# Shaping a nanobody against a Novosphingobium protein

The target is a limonene-1,2-epoxide hydrolase domain-containing protein from Novosphingobium.

Target sequence: MPSPSETVCAFLARWEKPGDLYAAFDDYFTPETVWENVGWATTVGADEANALNRGYEEALGMTAIRVENLAVAEVGNKVLTERIDHIIGKDGEAMISPHVMGIFEVEDGRITAWRDYFDTRTYAPPE

Starting nanobody, numbered sequentially along the chain: QVQLVESGGGLVQAGGSLRLSCAASGFTLRNSISAWFRRAPGKEREFVAAIMPGDVRTFYTDSVKGRFTISRDHAKNTVSLQMNSLRPEDTAVYYCATFDPRKITYYWGQGTRVTVSA

Folding the sequences together gives this model.
Amino acid sequence: MPSPSETVCAFLARWEKPGDLYAAFDDYFTPETVWENVGWATTVGADEANALNRGYEEALGMTAIRVENLAVAEVGNKVLTERIDHIIGKDGEAMISPHVMGIFEVEDGRITAWRDYFDTRTYAPPE
Amino acid sequence: QVQLVESGGGLVQAGGSLRLSCAASGFTLRNSISAWFRRAPGKEREFVAAIMPGDVRTFYTDSVKGRFTISRDHAKNTVSLQMNSLRPEDTAVYYCATFDPRKITYYWGQGTRVTVSA
């Protein structure tokens, strides 16, 4: 049985193959999985997550995400990641490469909860 | 009903400037991602620029960085693309798009043609 960190890393690695991202969410999420992009968007289950991903594909021209794991730590059933998520365009080159901190909760080889934290100052109005 | 209407396209000589505008009706741009895409003759539609909710973070394809600027005017509910130092390679139909990630909804305009002569 894969560890929680092995589950998360395998899930993230699926994003790099063009066309495989949507199946990865179907395979690794439960119907109740909450994916929170903190301060941005929240989805429940794979169908909502993939609708969000489809929207990014169509709005930004994304084809894949190449994840660079800078640090991964496992605490019980939680996995903490420091990542650079390289958003890949139709030419196969990275369009943007946000730096992200994520917390995943894993049970029985499935992701049950996931929160991504990133620099939200670009989205927040000035004080 | 939601509409996105682009304007400001036209014919310009290389080195010149144009400002494209996209007016949104039936939808408020403030909390959405606004983007510009372009389609050159015989090519696939490609990403040009995007501006995130909050209007601070912007993204550009490498070939336009330093030359193009995306911005929004919330009083007019418009997104604009200022295009400077234009090159013949920028010749395309330019499309406005908007995506609301909280509602998982997006819309496209009909496009405006930009022709850059040598």
């Amino acid at each position: 049985m894969p560890s929680p960190s092995e589950t998360v890393c395998a899930f993230l690695a699926r994003w790099e193959k063009p066309g495989d991202l949507y199946a990865a969410f179907d395979d690794y999420f439960t119907p109740e999985t909450v994916w929170e992009n903190v301060g941005w968007a929240t989805t429940v289950g794979a169908d909502e997550a993939n609708a969000l991903n489809r929207g990014y594909e169509e709005a930004l021209g994304m084809t894949a995400i190449r994840v660079e794991n800078l640090a991964v730590a496992e605490v019980g059933n939680k996995v903490l990641t420091e990542r650079i998520d390289h958003i890949i365009g139709k030419d196969g080159e990275a369009m943007i490469s946000p730096h992200v901190m994520g917390i995943f909760e894993v049970e029985d080889g499935r992701i049950t909860a996931w929160r991504d934290y990133f620099d939200t100052r670009t989205y927040a109005p000035p004080e | 009903q939601v509409q996105l209407v682009e304007s400001g396209g036209g014919l310009v000589q290389a080195g010149g400037s144009l400002r494209l505008s996209c007016a949104a009706s039936g939808f408020t741009l403030r909390n959405s991602i606004s983007a510009w895409f372009r389609r050159a003759p015989g090519k696939e539609r490609e990403f040009v620029a995007a501006i995130m909710p909050g209007d601070v973070r912007t993204f550009y394809t490498d070939s336009v960085k330093g030359r193009f600027t995306i911005s929004r005017d919330h009083a007019k509910n418009t997104v604009s693309l200022q295009m400077n130092s234009l090159r013949p390679e920028d010749t395309a139909v330019y499309y406005c798009a908007t995506f609301d990630p909280r509602k998982i909804t997006y819309y496209w305009g009909q496009g405006t043609r930009v022709t850059v002569s040598a």

All structures and binding effects here are computed predictions, not experimental findings.

## CDR2, CDR3 and the target helix

Problem: With binder mutations M52->L + P53->E, does the nanobody hold the target any differently?

Solution: Yes, it is predicted to lose hold. Neither the start nor this CDR2 candidate can be placed reliably on the target, so contacts cannot explain why. Both mutations are dropped.

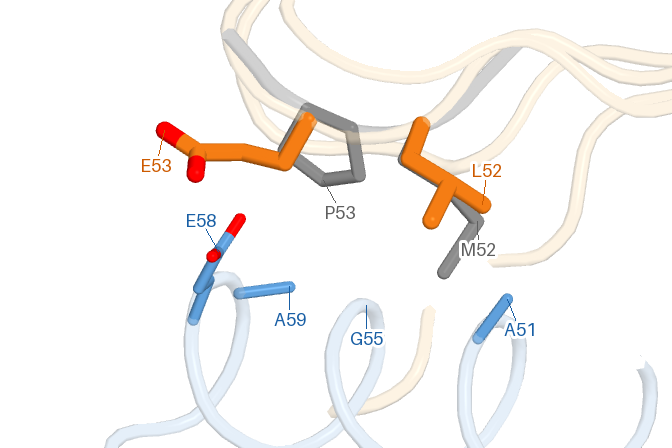
M52->L + P53->E near target G55, E58 and A59, with the old binder overlaid on the new pose (old side chains gray, new orange, target blue). These views use one predicted model apiece and draw its polar contacts as dashes; the discussion ignores those that don't recur across predictions.

Problem: Is A50->S + Y106->M an improvement over the start?

Solution: Yes, a predicted improvement, and a credible pose appears. In CDR2, the binder's S50 hydrogen-bonds to the backbone of target A59, while in CDR3 the flexible M106 rests against target E58 and A59. Either mutation could help seat the binder on this helix, and both carry forward.

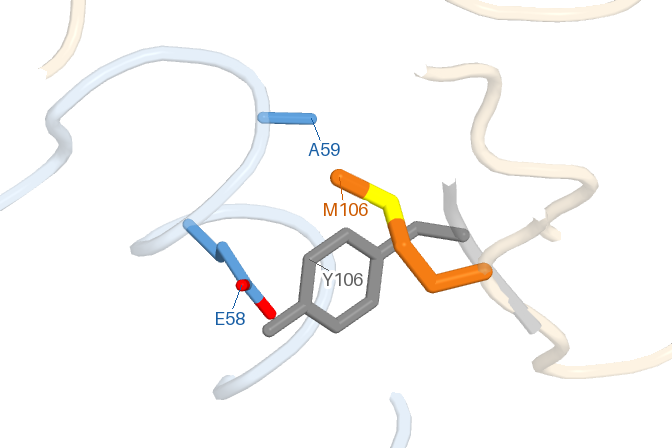
Y106->M beside target E58 and A59.

Problem: What is P53->V + F99->N likely to do to binding?

Solution: Likely diminish it greatly, and the pose becomes uncertain again. Beforehand, binder P53 meets target W40, Y123 and A124, and F99 in CDR3 covers target L52, G55, Y56 and A59. A small, polar asparagine probably cannot replace that ring on a largely nonpolar surface, though valine may share the blame. Neither is kept.

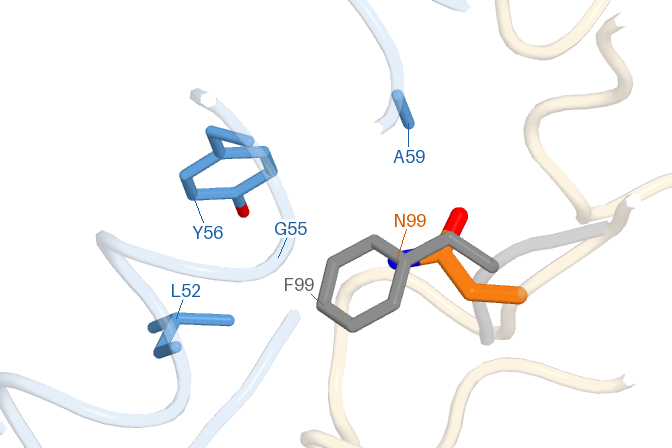
F99->N overlaid on the earlier pose, beside target L52, G55, Y56 and A59.

## CDR2 and the target loops

Problem: Is binding increased, decreased or unchanged by G54->A + F59->R?

Solution: Decreased in the prediction, so both are discarded. Binder A54 leans on target P125, which glycine only grazes. Binder F59 covers the target's hydrophobic L60, M95 and I96; arginine keeps only M95 and adds a salt bridge to target D91. Binder S50 and R102 also lose hydrogen bonds to the target backbone at A59 and W40. The new charge pair apparently cannot repay these losses.

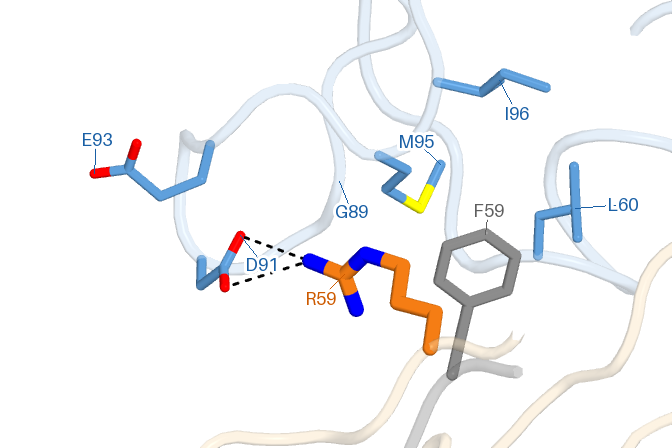
F59->R among target L60, D91, M95 and I96.

Problem: Would you expect F59->N alone to help the binder engage the target?

Solution: No, it is expected to hinder engagement. Asparagine hydrogen-bonds to the backbone of target L60 and still meets M95, but gives up packing against L60 and I96. Binder R102 loses its bond to target W40, while binder A35 and F47 gain contacts. This isolated change suggests that the patch prefers broad hydrophobic cover, and F59 stays.

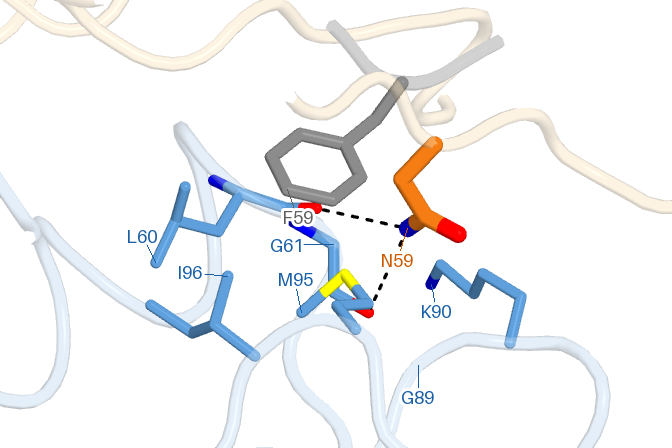
F59->N near target L60, M95 and I96.

Problem: You need a binder at least as good as the best design so far. Does G54->I + F59->S clear that bar?

Solution: No, it is predicted to fall short and is set aside. Binder I54 reaches target Y123, but binder M52 loses its contact there. The short S59 retains only target M95, again suggesting a cost to uncovering that patch.

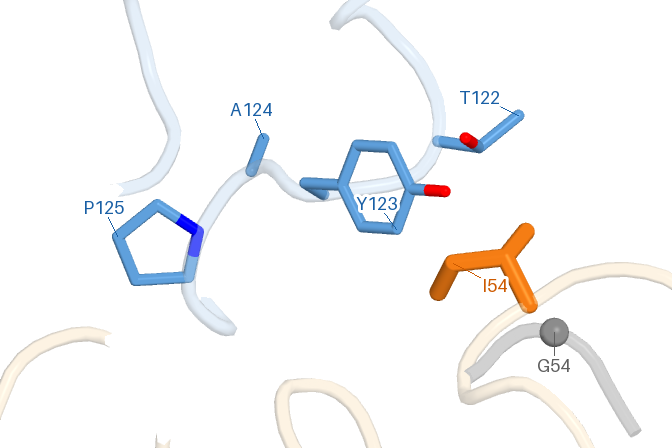
G54->I beside target Y123, A124 and P125.

## The CDR2 turn and target Y123

Problem: If we swap in P53->G, does the binder hold on any differently?

Solution: Yes, it holds on better in the model, and G53 carries forward. Proline presses against target W40, Y123 and A124, whereas glycine merely brushes target T122 through P125. Contacts alone do not explain the gain. Glycine may let the loop adopt a shape that proline's ring forbids.

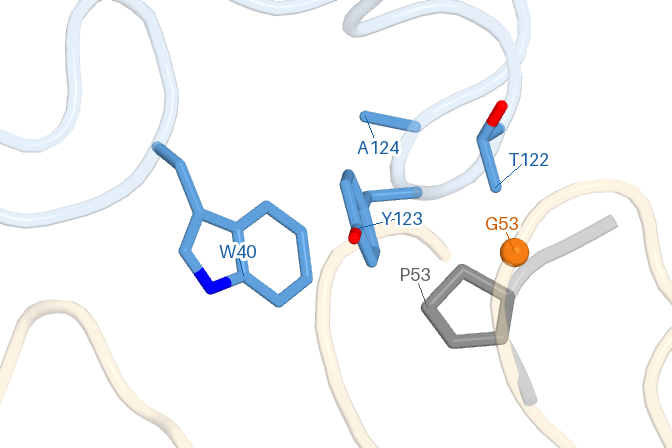
P53->G near target W40, Y123 and A124.

Problem: Is S50->A + G54->E an improvement over the best design so far?

Solution: No, it is a predicted step backward, and neither stays. Binder residue 50 only skims target A59 and L60 either way. Binder E54 grazes target R121 without forming a salt bridge. Binder I33 and M52 gain contact with target W40, but the binder's framework R45 loses its salt bridge to target E58, which may contribute to the decline.

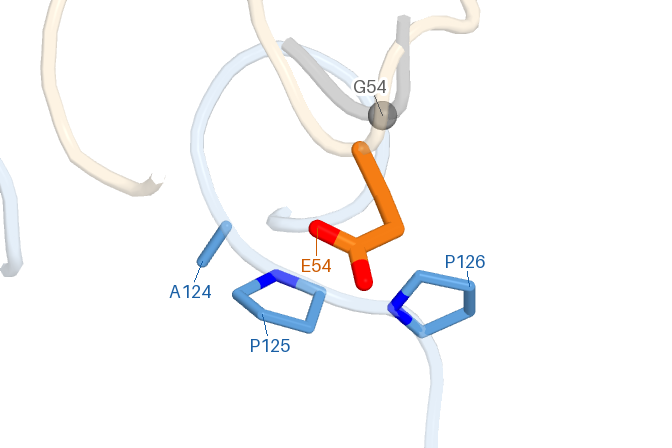
G54->E near target A124, P125 and P126.

Problem: What is S50->A + G53->Q likely to do to binding?

Solution: Likely diminish it sharply, so both are rejected. Binder A50 again makes only light contact. Unlike glycine, binder Q53 lies against target W40 and Y123 and hydrogen-bonds to Y56, while binder V56 gains target T122. These added contacts do not explain the loss; a side chain at 53 may strain the turn.

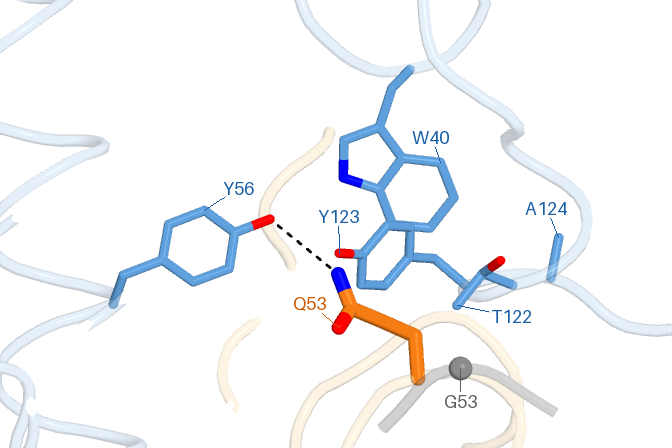
G53->Q among target W40, Y56 and Y123.

Problem: How would you classify binding after G53->I + M106->Y: increased, decreased or unchanged?

Solution: Greatly decreased, by prediction. Binder I53 fills in against target W40, Y123 and A124. Binder Y106 keeps methionine's contacts with target E58 and A59 and adds a hydrogen bond to the A59 backbone. Again, the contacts offer no clear cause. Lost glycine flexibility is plausible, but neither mutation is isolated, and neither is kept.

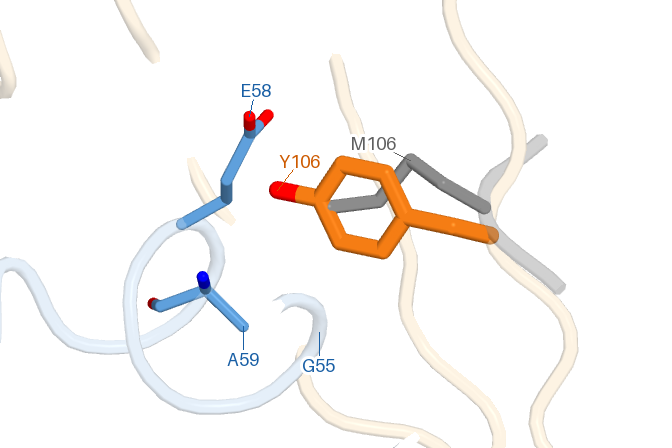
M106->Y beside target G55, E58 and A59.

## CDR1, CDR2 and the target's C-terminal stretch

Problem: Would you expect N31->S + M52->I to help the binder engage?

Solution: Yes, it is expected to help, and both carry forward. In CDR1, S31 keeps asparagine's faint contact with target W40 but leaves A124. Binder I52 retains methionine's contacts with target L60 and Y123 and adds I96. A branched hydrophobic side chain may fit better here, though serine could also contribute.

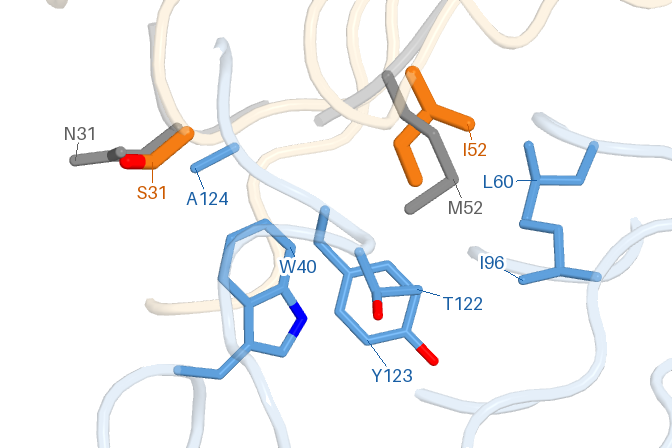
N31->S + M52->I near target W40, L60, I96 and Y123.

Problem: Does G53->Q + R57->M at least match the best design so far?

Solution: No, its predicted binding falls short, and both are dropped. Binder M57 keeps arginine's contact with target I96 and adds Y123, while binder Q53, like glycine, only brushes the target. The contacts leave the decline unexplained, but it fits a preference for glycine at 53.

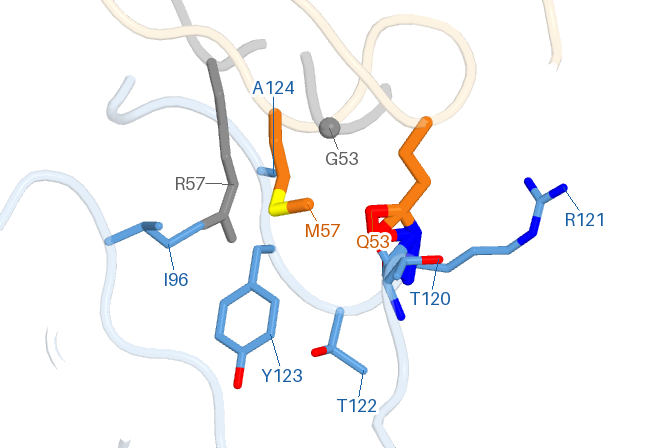
G53->Q + R57->M near target I96, T122 and Y123.

Problem: With V56->S + R57->I, does the binder hold the target any differently?

Solution: Yes, its modelled hold improves, and both are kept. Binder residue 56 has no lasting target contact either way. Residue 57 switches from target I96 to Y123, and binder I52 gains target W40. Isoleucine may suit the aromatic surface, and serine a position facing water, but their effects cannot be separated.

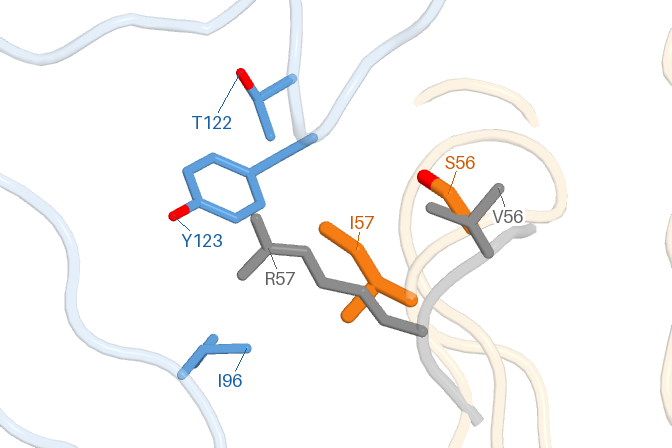
V56->S + R57->I near target I96, T122 and Y123.

Problem: Is R30->G + G53->D an improvement over the best design so far?

Solution: No, it is a large predicted step backward. Binder R30 lies along target P125, P126 and E127 and hydrogen-bonds to the P126 backbone; glycine leaves only glancing contacts. Binder D53 meets target A124 but loses the backbone-to-backbone hydrogen bond that G53 now makes with target Y123. Binder I52 also loses target W40. Either mutation could be costly, and neither stays.

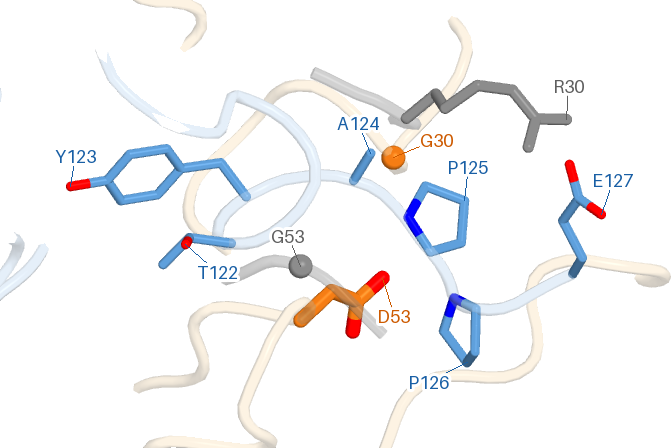
R30->G + G53->D along target T122 through E127.

Problem: What is R30->S + S32->K likely to do to binding?

Solution: Likely diminish it greatly, so both are discarded. Binder S30 only grazes target P125 and E127, losing arginine's packing and hydrogen bond. Binder residue 32 makes no persistent target contact before or after. This points to arginine's long reach as important, although lysine could disturb CDR1 indirectly.

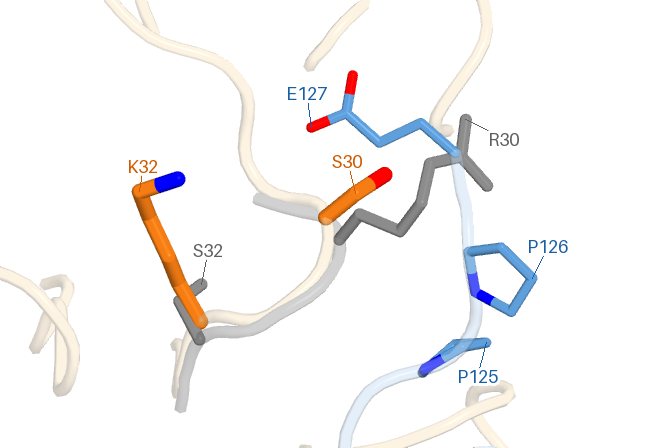
R30->S + S32->K with target P125, P126 and E127.

## The whole interface

The best design overall carries N31->S + A50->S + M52->I + P53->G + V56->S + R57->I + Y106->M. It is predicted to bind far better than the start, with a confidently modelled interface.

Final sequence: QVQLVESGGGLVQAGGSLRLSCAASGFTLRSSISAWFRRAPGKEREFVASIIGGDSITFYTDSVKGRFTISRDHAKNTVSLQMNSLRPEDTAVYYCATFDPRKITMYWGQGTRVTVSA

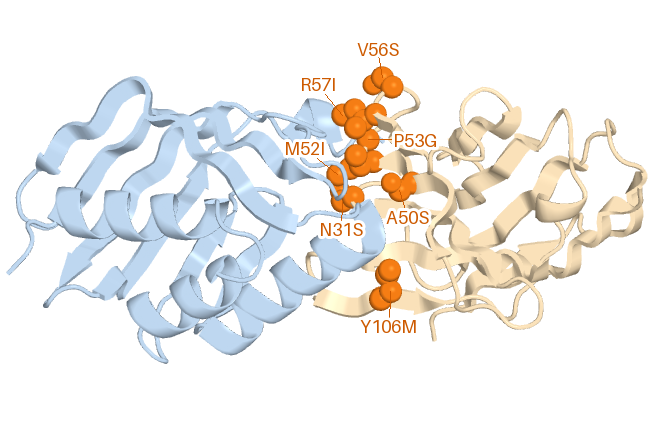
The final complex, with the target pale blue, the binder pale orange and side chains that differ from the start as orange spheres.

Along the target helix from E48 to L60, the predictions favor hydrophobic cover from binder I33, F37, F99, I104 and M106. Polar links accompany it: the small hydroxyl side chain of binder S50 bonds to the target's A59 backbone, and the positive binder R45 pairs with target E58.

In CDR2, they favor aromatic F59 over target L60, M95 and I96, branched hydrophobic residues at 52 and 57 against target Y123, and glycine at 53 for a close backbone approach. Binder I52 and P101 cover target W40. At the target's tail, they favor the binder's long, hydrogen-bonding R30, with framework H74 also meeting target P125.

The predictions argue against polar replacements at binder position 59 and proline at 53. Less certainly, because these mutations come in pairs, they discourage other side chains at 53 or 54, shortening R30 and making F99 polar. Extra contacts alone are a poor guide, since several candidates gain a hydrogen bond or salt bridge and are still predicted to bind worse.